The target is SsrA-binding protein from Staphylococcus haemolyticus, which works with tmRNA to rescue stalled ribosomes. The site spans several strands, their adjoining loops and neighboring helices, and it mixes nonpolar side chains and glycines with lysines and arginines.

Target sequence: MAKKKTKSPGTLAENRKARHDYNIEDTIEAGIALKGTEIKSIRRGSANLKDSYAQVKRGEMFINNMHIAPYEEGNRFNHDPLRSRKLLLHKKEIIKLGERTREIGYSLIPLKLYLKHGQCKVLLGVARGKKIHDKRQALKDKAMKRDVDRAIKDRY

Starting sequence of the 64-residue minibinder: QMSEEDVAIFLGDYMEYFKTKKGRKKFLEIAKKELSESNYKLVKKYFEETMERYGENFENEEDQ

Computed backbone of the complex, before any changes:
Amino acid sequence: MAKKKTKSPGTLAENRKARHDYNIEDTIEAGIALKGTEIKSIRRGSANLKDSYAQVKRGEMFINNMHIAPYEEGNRFNHDPLRSRKLLLHKKEIIKLGERTREIGYSLIPLKLYLKHGQCKVLLGVARGKKIHDKRQALKDKAMKRDVDRAIKDRY
Amino acid sequence: QMSEEDVAIFLGDYMEYFKTKKGRKKFLEIAKKELSESNYKLVKKYFEETMERYGENFENEEDQ
Repeated sequence: MAKKKTKSPGTLAENRKARHDYNIEDTIEAGIALKGTEIKSIRRGSANLKDSYAQVKRGEMFINNMHIAPYEEGNRFNHDPLRSRKLLLHKKEIIKLGERTREIGYSLIPLKLYLKHGQCKVLLGVARGKKIHDKRQALKDKAMKRDVDRAIKDRY
Repeated sequence: QMSEEDVAIFLGDYMEYFKTKKGRKKFLEIAKKELSESNYKLVKKYFEETMERYGENFENEEDQ
């Protein structure tokens, strides 16, 4: 019988690639709004955090590109595997993270998915790429410039 | 007794109720009817912790 490496109690998924690709300058714990079918599927190890990222949209925070396989025993209202998922954070935390990721080269990266007191949690990393020019970083840099322009407009 | 995963699943199944104060009240009524007394107390405890910390994240500000 082969022994498997075990995760810490309560850990549902880890993003090991992210820790190789980025310097993680800070971390913050957020809740995540998951459907029951998603949690059932994650229990079987189906969550994939590889290449996922968090983004502020209209004053809320979402994780994109996180894959959770459908739960085969689920009813007709099973989840979309790649739907955007809302993070649960205080408004001032969302504002602070949005400001920090406006700087070119900064990203919000989900590092770990885990349970705490019956609530699914995500450990977010404030991340800066080590030596990487990738499409996602370039798109974030472009989006960040547009968000600054919009913020100036909204101050009217 | 429900595990923390079981509680998370239960909350996830009903999270559309959490958008309004009325919906949260209905959720607790449903939980009380469907669960044993001990499981209801556990679900209520974790639900109330979640609403205290993250209740604003569930609210729909478009309700006019």

The binder's first helix lies against target Ile39, Arg43 and Leu115, while its third helix runs from target His117 toward Leu88. All structures and binding effects here are predicted by a model, and experiments might show something different. Each trial starts from the best design so far, and its replacements are carried forward only if the variant improves on that design.

## Trial 1: positions 50 and 53

What does Thr50→Phe + Arg53→Leu do in the third helix? The pair is predicted to be roughly neutral, so the starting design stays. Phe50 trades a hydrogen bond to target Gln119 for packing against Gln119 and Leu88. Leu53 gives up a salt bridge to target Glu29 but removes a positive charge near Lys121. Gains and losses may cancel.

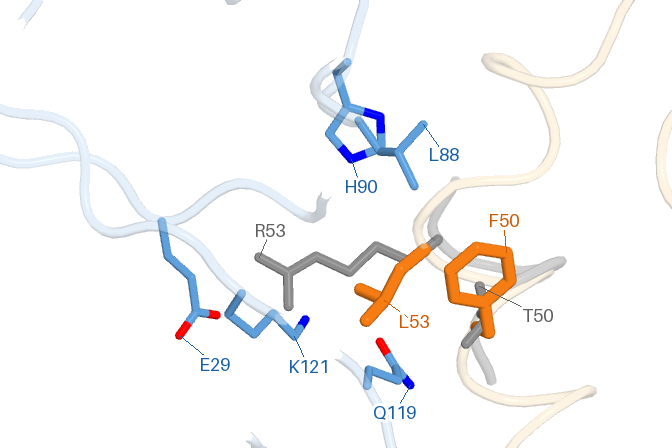
Thr50→Phe + Arg53→Leu, with old side chains gray, new ones orange, and target Glu29, Leu88, His90, Gln119 and Lys121 blue. Throughout, dashed lines are the polar contacts of just the one model drawn; the text goes by what most predictions agree on, which may be fewer bonds.

## Trial 2: three glutamates

How does the binder fare with Glu4→Leu + Glu5→Trp + Glu49→Ser? It is a better predicted binder, and all three replacements are carried forward. In the first helix, Trp5 loses the salt bridge to target Arg43 but still lies against Arg43 and Leu115, and now reaches Leu12 and Ile39. Leu4 settles against target Gly118, while binder positions 4 and 49 both lose their hydrogen bonds to target His117. Covering nonpolar surface with the broad indole ring plausibly outweighs the lost polar contacts, though no replacement is tested alone.

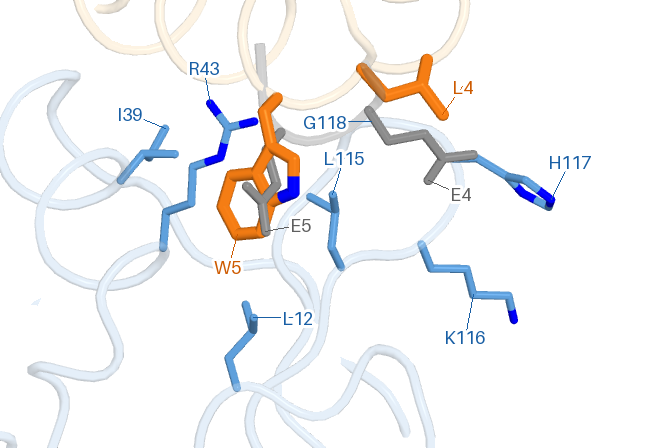
Glu4→Leu + Glu5→Trp beside target Leu12, Ile39, Arg43, Leu115, His117 and Gly118.

## Trial 3: positions 3 and 57

What follows from Ser3→Ala + Asn57→Gly? This is predicted to weaken binding greatly. Gly57, in the third helix, keeps the backbone hydrogen bond to target Lys86 but loses asparagine's contact with Leu88 and its hydrogen bond to the Leu89 backbone. Binder Ser3, in a loop, only grazes target Arg43, so position 57 is the likelier cause.

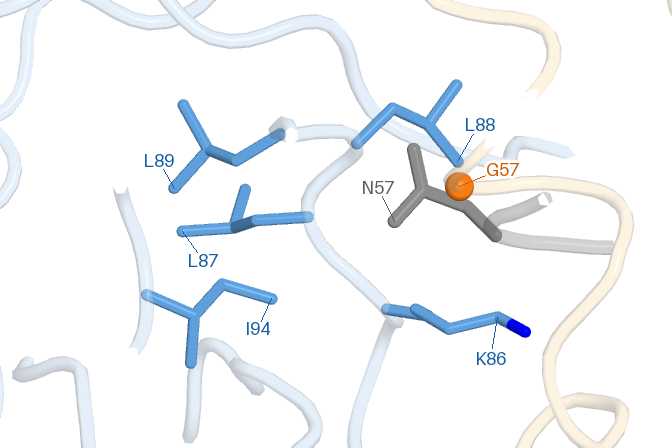
Asn57→Gly near target Lys86, Leu88 and Leu89.

## Trial 4: positions 9, 15 and 50

Where does Ile9→Gln + Met15→Val + Thr50→His lead? The set is computed to be highly unfavorable, with no reliable placement on the target. Beforehand, Ile9 rests on target Gly36, Ile39 and Lys40, Met15 on target Ala33, Leu34 and Lys35, and Thr50 hardly meets target Gln119. A polar glutamine and a shorter valine may undermine the first helix's packing.

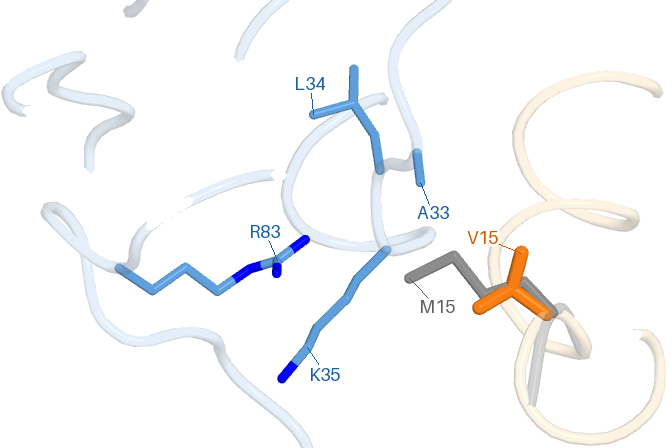
Met15→Val, laid onto the earlier design's pose, near target Ala33, Leu34 and Lys35.

## Trial 5: near the C-terminus

What about Phe58→Leu + Glu61→Tyr + Glu62→Asp? These are predicted to destabilize the complex substantially. Leu58 still meets target Leu88, loop residue Tyr61 gains contact with target Ala33 and Lys86, and Asp62 has no lasting partner. Meanwhile, binder Leu4 loses target Gly118, and binder Met15 loses target Lys35. The missing ring or a shifted fit may be responsible, but the contacts do not settle it.

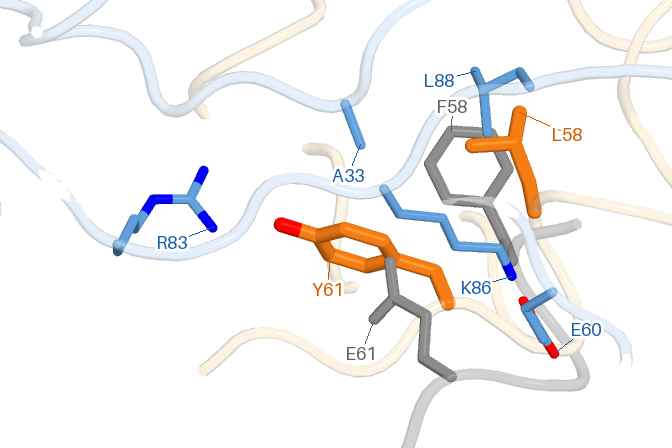
Phe58→Leu + Glu61→Tyr with target Ala33, Lys86 and Leu88.

## Trial 6: positions 8 and 15

How does the first helix take Ala8→Ile + Met15→Tyr? The variant is a much poorer predicted binder. Ile8 keeps target Ile39 and adds Leu115 and Gly118, while Tyr15 keeps target Ala33 and Leu34 but loses Lys35. These contacts hardly explain so large a drop, although stiffer, bulkier side chains may fit awkwardly.

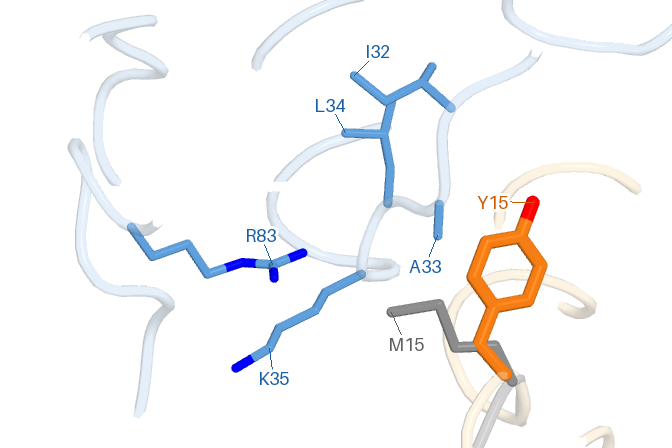
Met15→Tyr beside target Ala33, Leu34 and Lys35.

## Trial 7: two aromatic residues

What happens with Trp5→Phe + Tyr54→Thr? Binding is predicted to weaken sharply, and the binder's position becomes uncertain. Phenylalanine offers less surface than tryptophan to the patch around target Ile39. In the third helix, threonine probably cannot stand in for Tyr54, which lies on target Gly31 and Leu88 and hydrogen-bonds to Lys121.

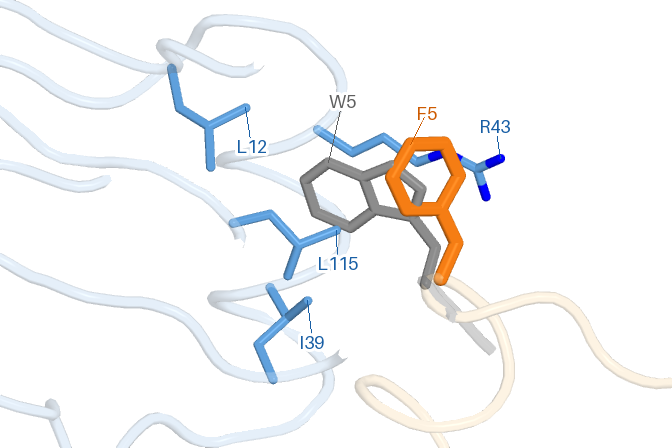
Trp5→Phe, overlaid on the earlier pose, with target Leu12, Ile39, Arg43 and Leu115.

## Trial 8: positions 12 and 62

What would you expect of Gly12→Pro + Glu62→Arg? The pair is predicted to be strongly deleterious, leaving no trustworthy pose. Gly12 sits within the first helix, just brushing target Leu34, Lys35, Gly36 and Ile39, whereas binder Glu62 is peripheral. Proline lacks the backbone amide hydrogen a helix uses, so it may distort the helix or crowd the target.

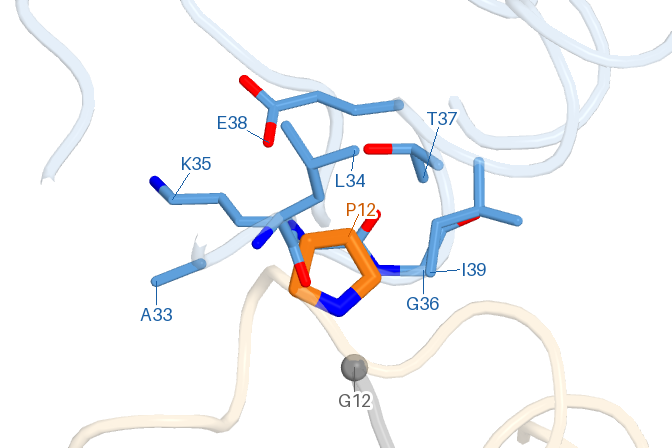
Gly12→Pro, placed on the earlier pose, facing target Leu34, Lys35, Gly36 and Ile39.

## Trial 9: positions 54 and 57

How does the third helix respond to Tyr54→Asn + Asn57→Pro? The change is computed to be very unfavorable, and no dependable complex emerges. Both original residues touch target Leu88, and they supply hydrogen bonds to target Lys121, Lys86 and Leu89. A shorter side chain and a helix-breaking proline probably dismantle this arrangement.

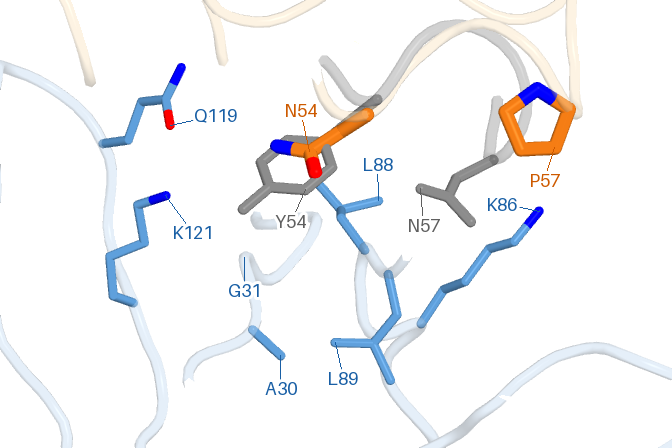
Tyr54→Asn + Asn57→Pro, laid onto the earlier pose, near target Gly31, Lys86, Leu88, Leu89 and Lys121.

## Trial 10: positions 4, 46 and 58

What comes of Leu4→Met + Tyr46→Leu + Phe58→Trp? The result is a far poorer predicted binder that cannot be placed with confidence. The original residues meet target Gly118, His117 and Leu88, respectively. Since all the replacements are hydrophobic, shape may matter at one or more of these positions.

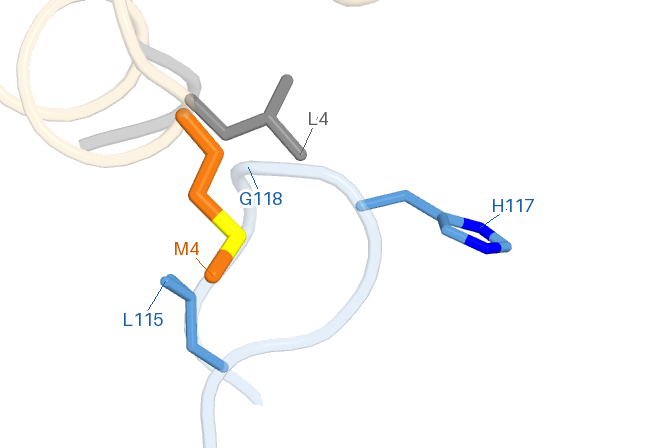
Leu4→Met near target Leu115, His117 and Gly118.

## Trial 11: positions 15, 49 and 58

And Met15→Phe + Ser49→Leu + Phe58→Glu? Together they are predicted to destabilize the complex severely, with its geometry left unresolved. Binder Ser49 has no stable contact to lose. More likely causes are a charge where Phe58 meets nonpolar target Leu88, or a rigid ring where flexible Met15 follows the target loop around Leu34.

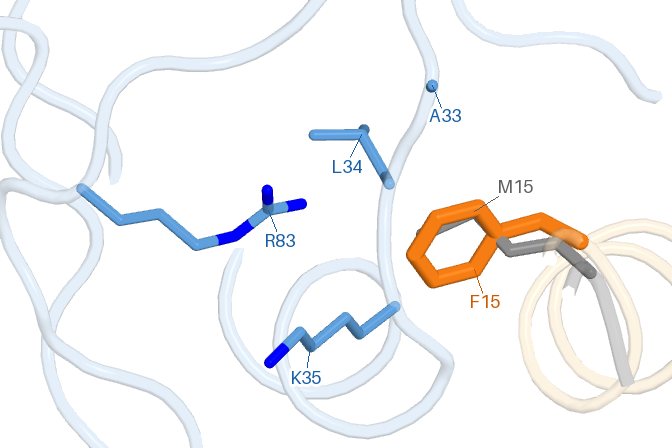
Met15→Phe with target Ala33, Leu34, Lys35 and Arg83.

## Trial 12: positions 9 and 57

What is the effect of Ile9→Trp + Asn57→Phe? It is predicted to be highly deleterious, and no convincing pose remains. Tryptophan may be too large for isoleucine's place against target Gly36, Ile39 and Lys40. The phenylalanine side chain cannot reproduce asparagine's hydrogen bond to the backbone of target Leu89.

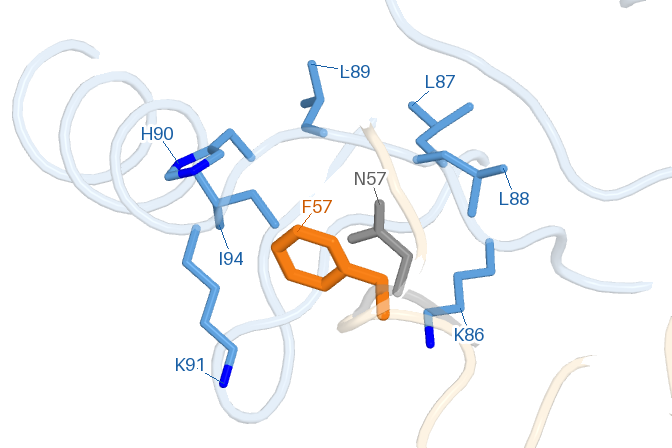
Asn57→Phe beside target Lys86, Leu88 and Leu89.

## Trial 13: positions 3 and 54

How does Ser3→Gln + Tyr54→Met compare with the best design so far? It is predicted to weaken binding markedly, leaving the placement in doubt. Binder Ser3 is marginal to the interface, which points toward position 54. Methionine offers neither a flat ring to lay over target Gly31 nor a hydroxyl for target Lys121.

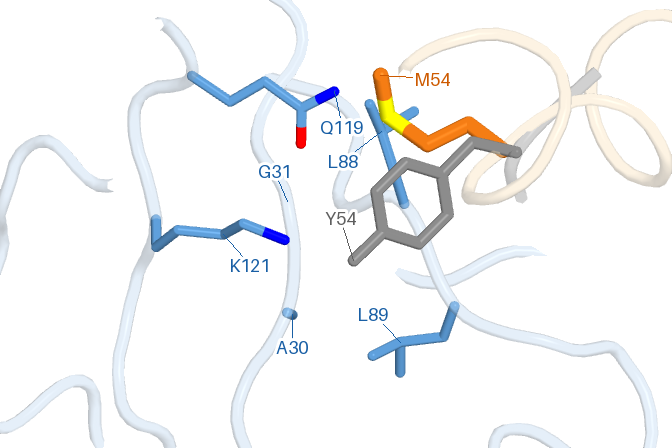
Tyr54→Met, overlaid on the earlier pose, with target Gly31, Leu88 and Lys121.

## Trial 14: positions 4, 5 and 60

What does this lysine-rich target make of Leu4→Glu + Trp5→Glu + Asn60→Asp? The set is computed to be unfavorable. Glu4 hydrogen-bonds to the backbone of target His117 and Gly118, binder Glu5 and Asp6 form salt bridges with target Arg43, and Asp60 has no regular partner. Tryptophan's contacts with target Leu12 and Ile39 vanish, however, suggesting that nonpolar coverage is worth more here than charge pairing.

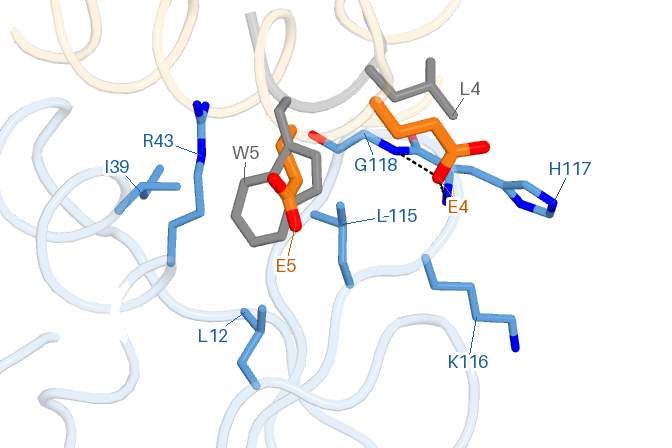
Leu4→Glu + Trp5→Glu near target Leu12, Ile39, Arg43, His117 and Gly118.

## Trial 15: positions 8 and 62

What happens with Ala8→Gln + Glu62→Arg? The pair is predicted to strengthen binding, and both replacements join the best design so far. Gln8 keeps alanine's contact with target Ile39 and extends to Gly118 and Gln119. Isoleucine also added contacts here, in a much poorer variant, so glutamine's flexibility may help, though the accompanying replacements differ. Arg62 makes no persistent contact but alters the binder's charge, so the credit cannot be divided.

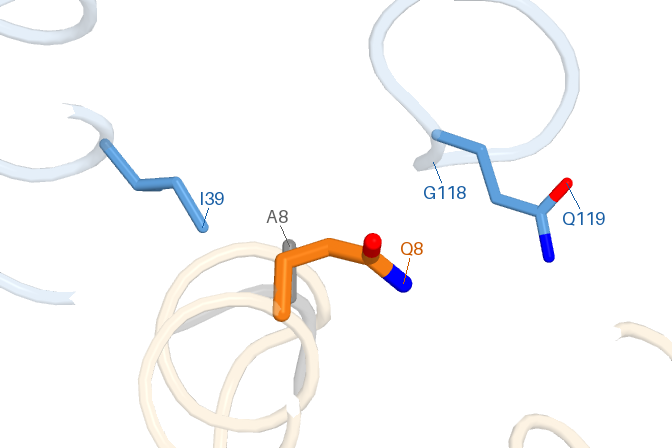
Ala8→Gln beside target Ile39, Gly118 and Gln119.

## Trial 16: along the first helix

Where does Trp5→Glu + Gln8→Ala + Met15→Glu take the design? It becomes a much poorer predicted binder, without a well-defined pose. Alanine presumably gives up glutamine's reach to target Gly118 and Gln119. The glutamates put charges where Trp5 covers target Leu12 and Ile39 and where Met15 meets target Ala33 and Leu34, and burying them is probably costly.

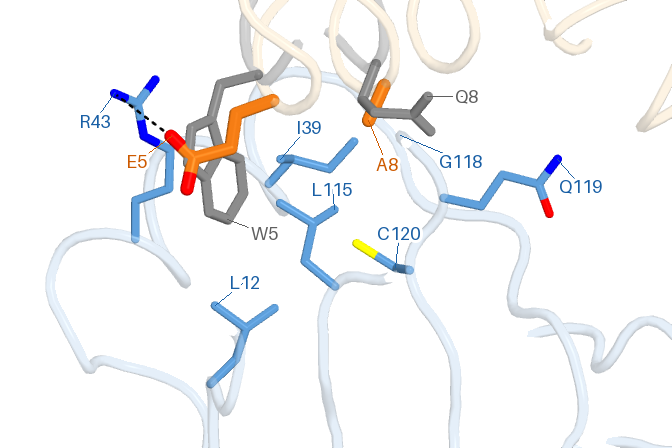
Trp5→Glu + Gln8→Ala with target Leu12, Ile39, Arg43, Gly118 and Gln119.

## Trial 17: positions 5 and 57

What of Trp5→Glu + Asn57→Phe? This is predicted to destabilize the complex greatly, and no reliable arrangement is found. Both contacting helices stand to lose something: the first its coverage around target Ile39, the third its hydrogen bond to target Leu89. Glu5 still allows a defined pose in trial 14, hinting that Phe57 adds to the damage.

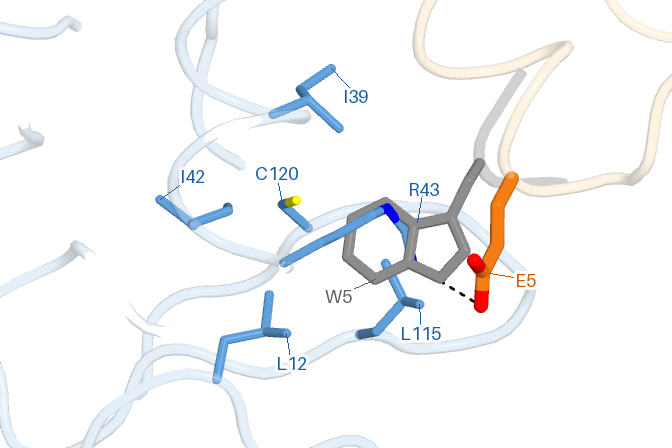
Trp5→Glu near target Leu12, Ile39, Arg43 and Leu115.

## Trial 18: positions 9, 54 and 58

How does Ile9→Ala + Tyr54→Ser + Phe58→Ile turn out? It is computed to be strongly unfavorable, with no clear seat for the binder. Every side chain shrinks, probably thinning the packing around target Gly36 and Ile39 on one side and target Gly31 and Leu88 on the other.

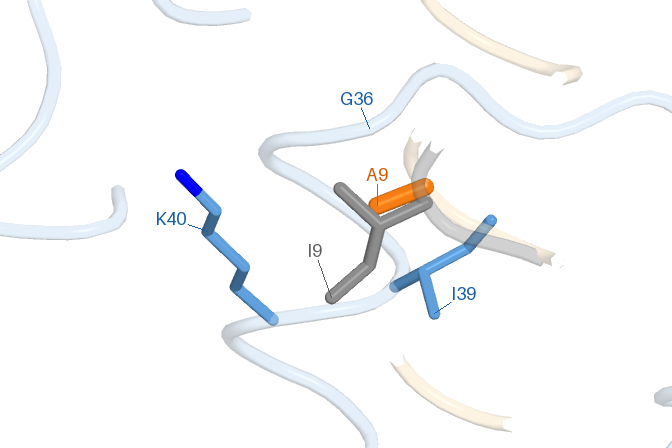
Ile9→Ala, placed on the earlier pose, facing target Gly36, Ile39 and Lys40.

## Trial 19: positions 9, 46 and 53

What would you expect of Ile9→Val + Tyr46→Phe + Arg53→Leu? The combination is predicted to be very deleterious. Val9 still meets target Gly36, Ile39 and Lys40, Phe46 only skims tyrosine's former partner, target Gln119, and Leu53 removes a like charge near target Lys121. Binder Gln8 even gains a hydrogen bond to the backbone of target Gly118. These modest shifts do not explain the size of the loss.

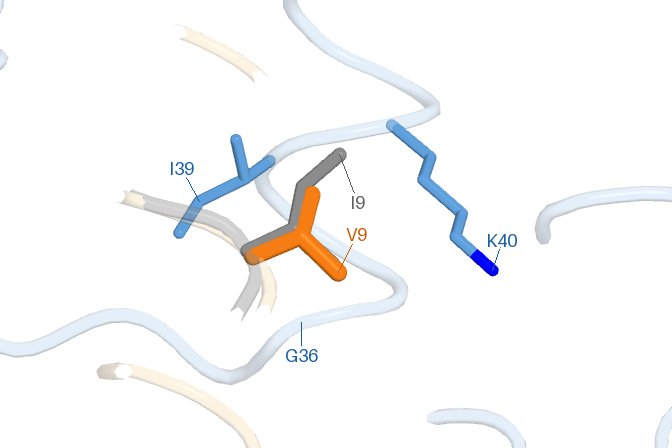
Ile9→Val beside target Gly36, Ile39 and Lys40.

## What does this target want?

The best design overall carries Glu4→Leu + Glu5→Trp + Ala8→Gln + Glu49→Ser + Glu62→Arg. It is a better predicted binder than the start, with a confidently modelled interface.

Final sequence: QMSLWDVQIFLGDYMEYFKTKKGRKKFLEIAKKELSESNYKLVKKYFESTMERYGENFENERDQ

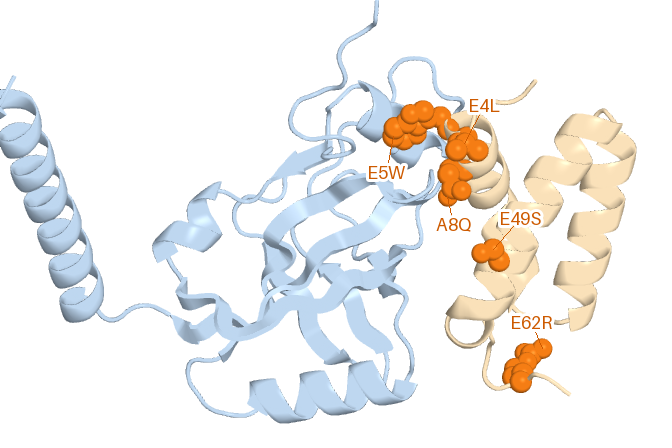
The final complex, with the target pale blue, the binder pale orange and side chains that differ from the start as orange spheres.

On the binder's first helix, the predictions favor a broad aromatic, Trp5, over target Leu12, Ile39, Arg43 and Leu115, with nonpolar Leu4 beside it and flexible Gln8 reaching target Gly118 and Gln119. They also favor keeping branched, nonpolar Ile9 against the target helix and pliable Met15 along the adjoining loop.

On the third helix, they favor Tyr54, Asn57 and Phe58 gathered around target Leu88, with the rings providing packing and the hydroxyl and amide offering hydrogen bonds to target Lys121 and Leu89. Binder Tyr46 adds aromatic contact with target Gln119, while binder positions 49 and 62 make no lasting contact.

The predictions argue against glutamate at the nonpolar contacts, proline within the contacting helices, loss of the Tyr54 or Asn57 side chain, and resizing Ile9, Met15 or Phe58. Because every trial combines replacements, these preferences for individual positions remain inferences.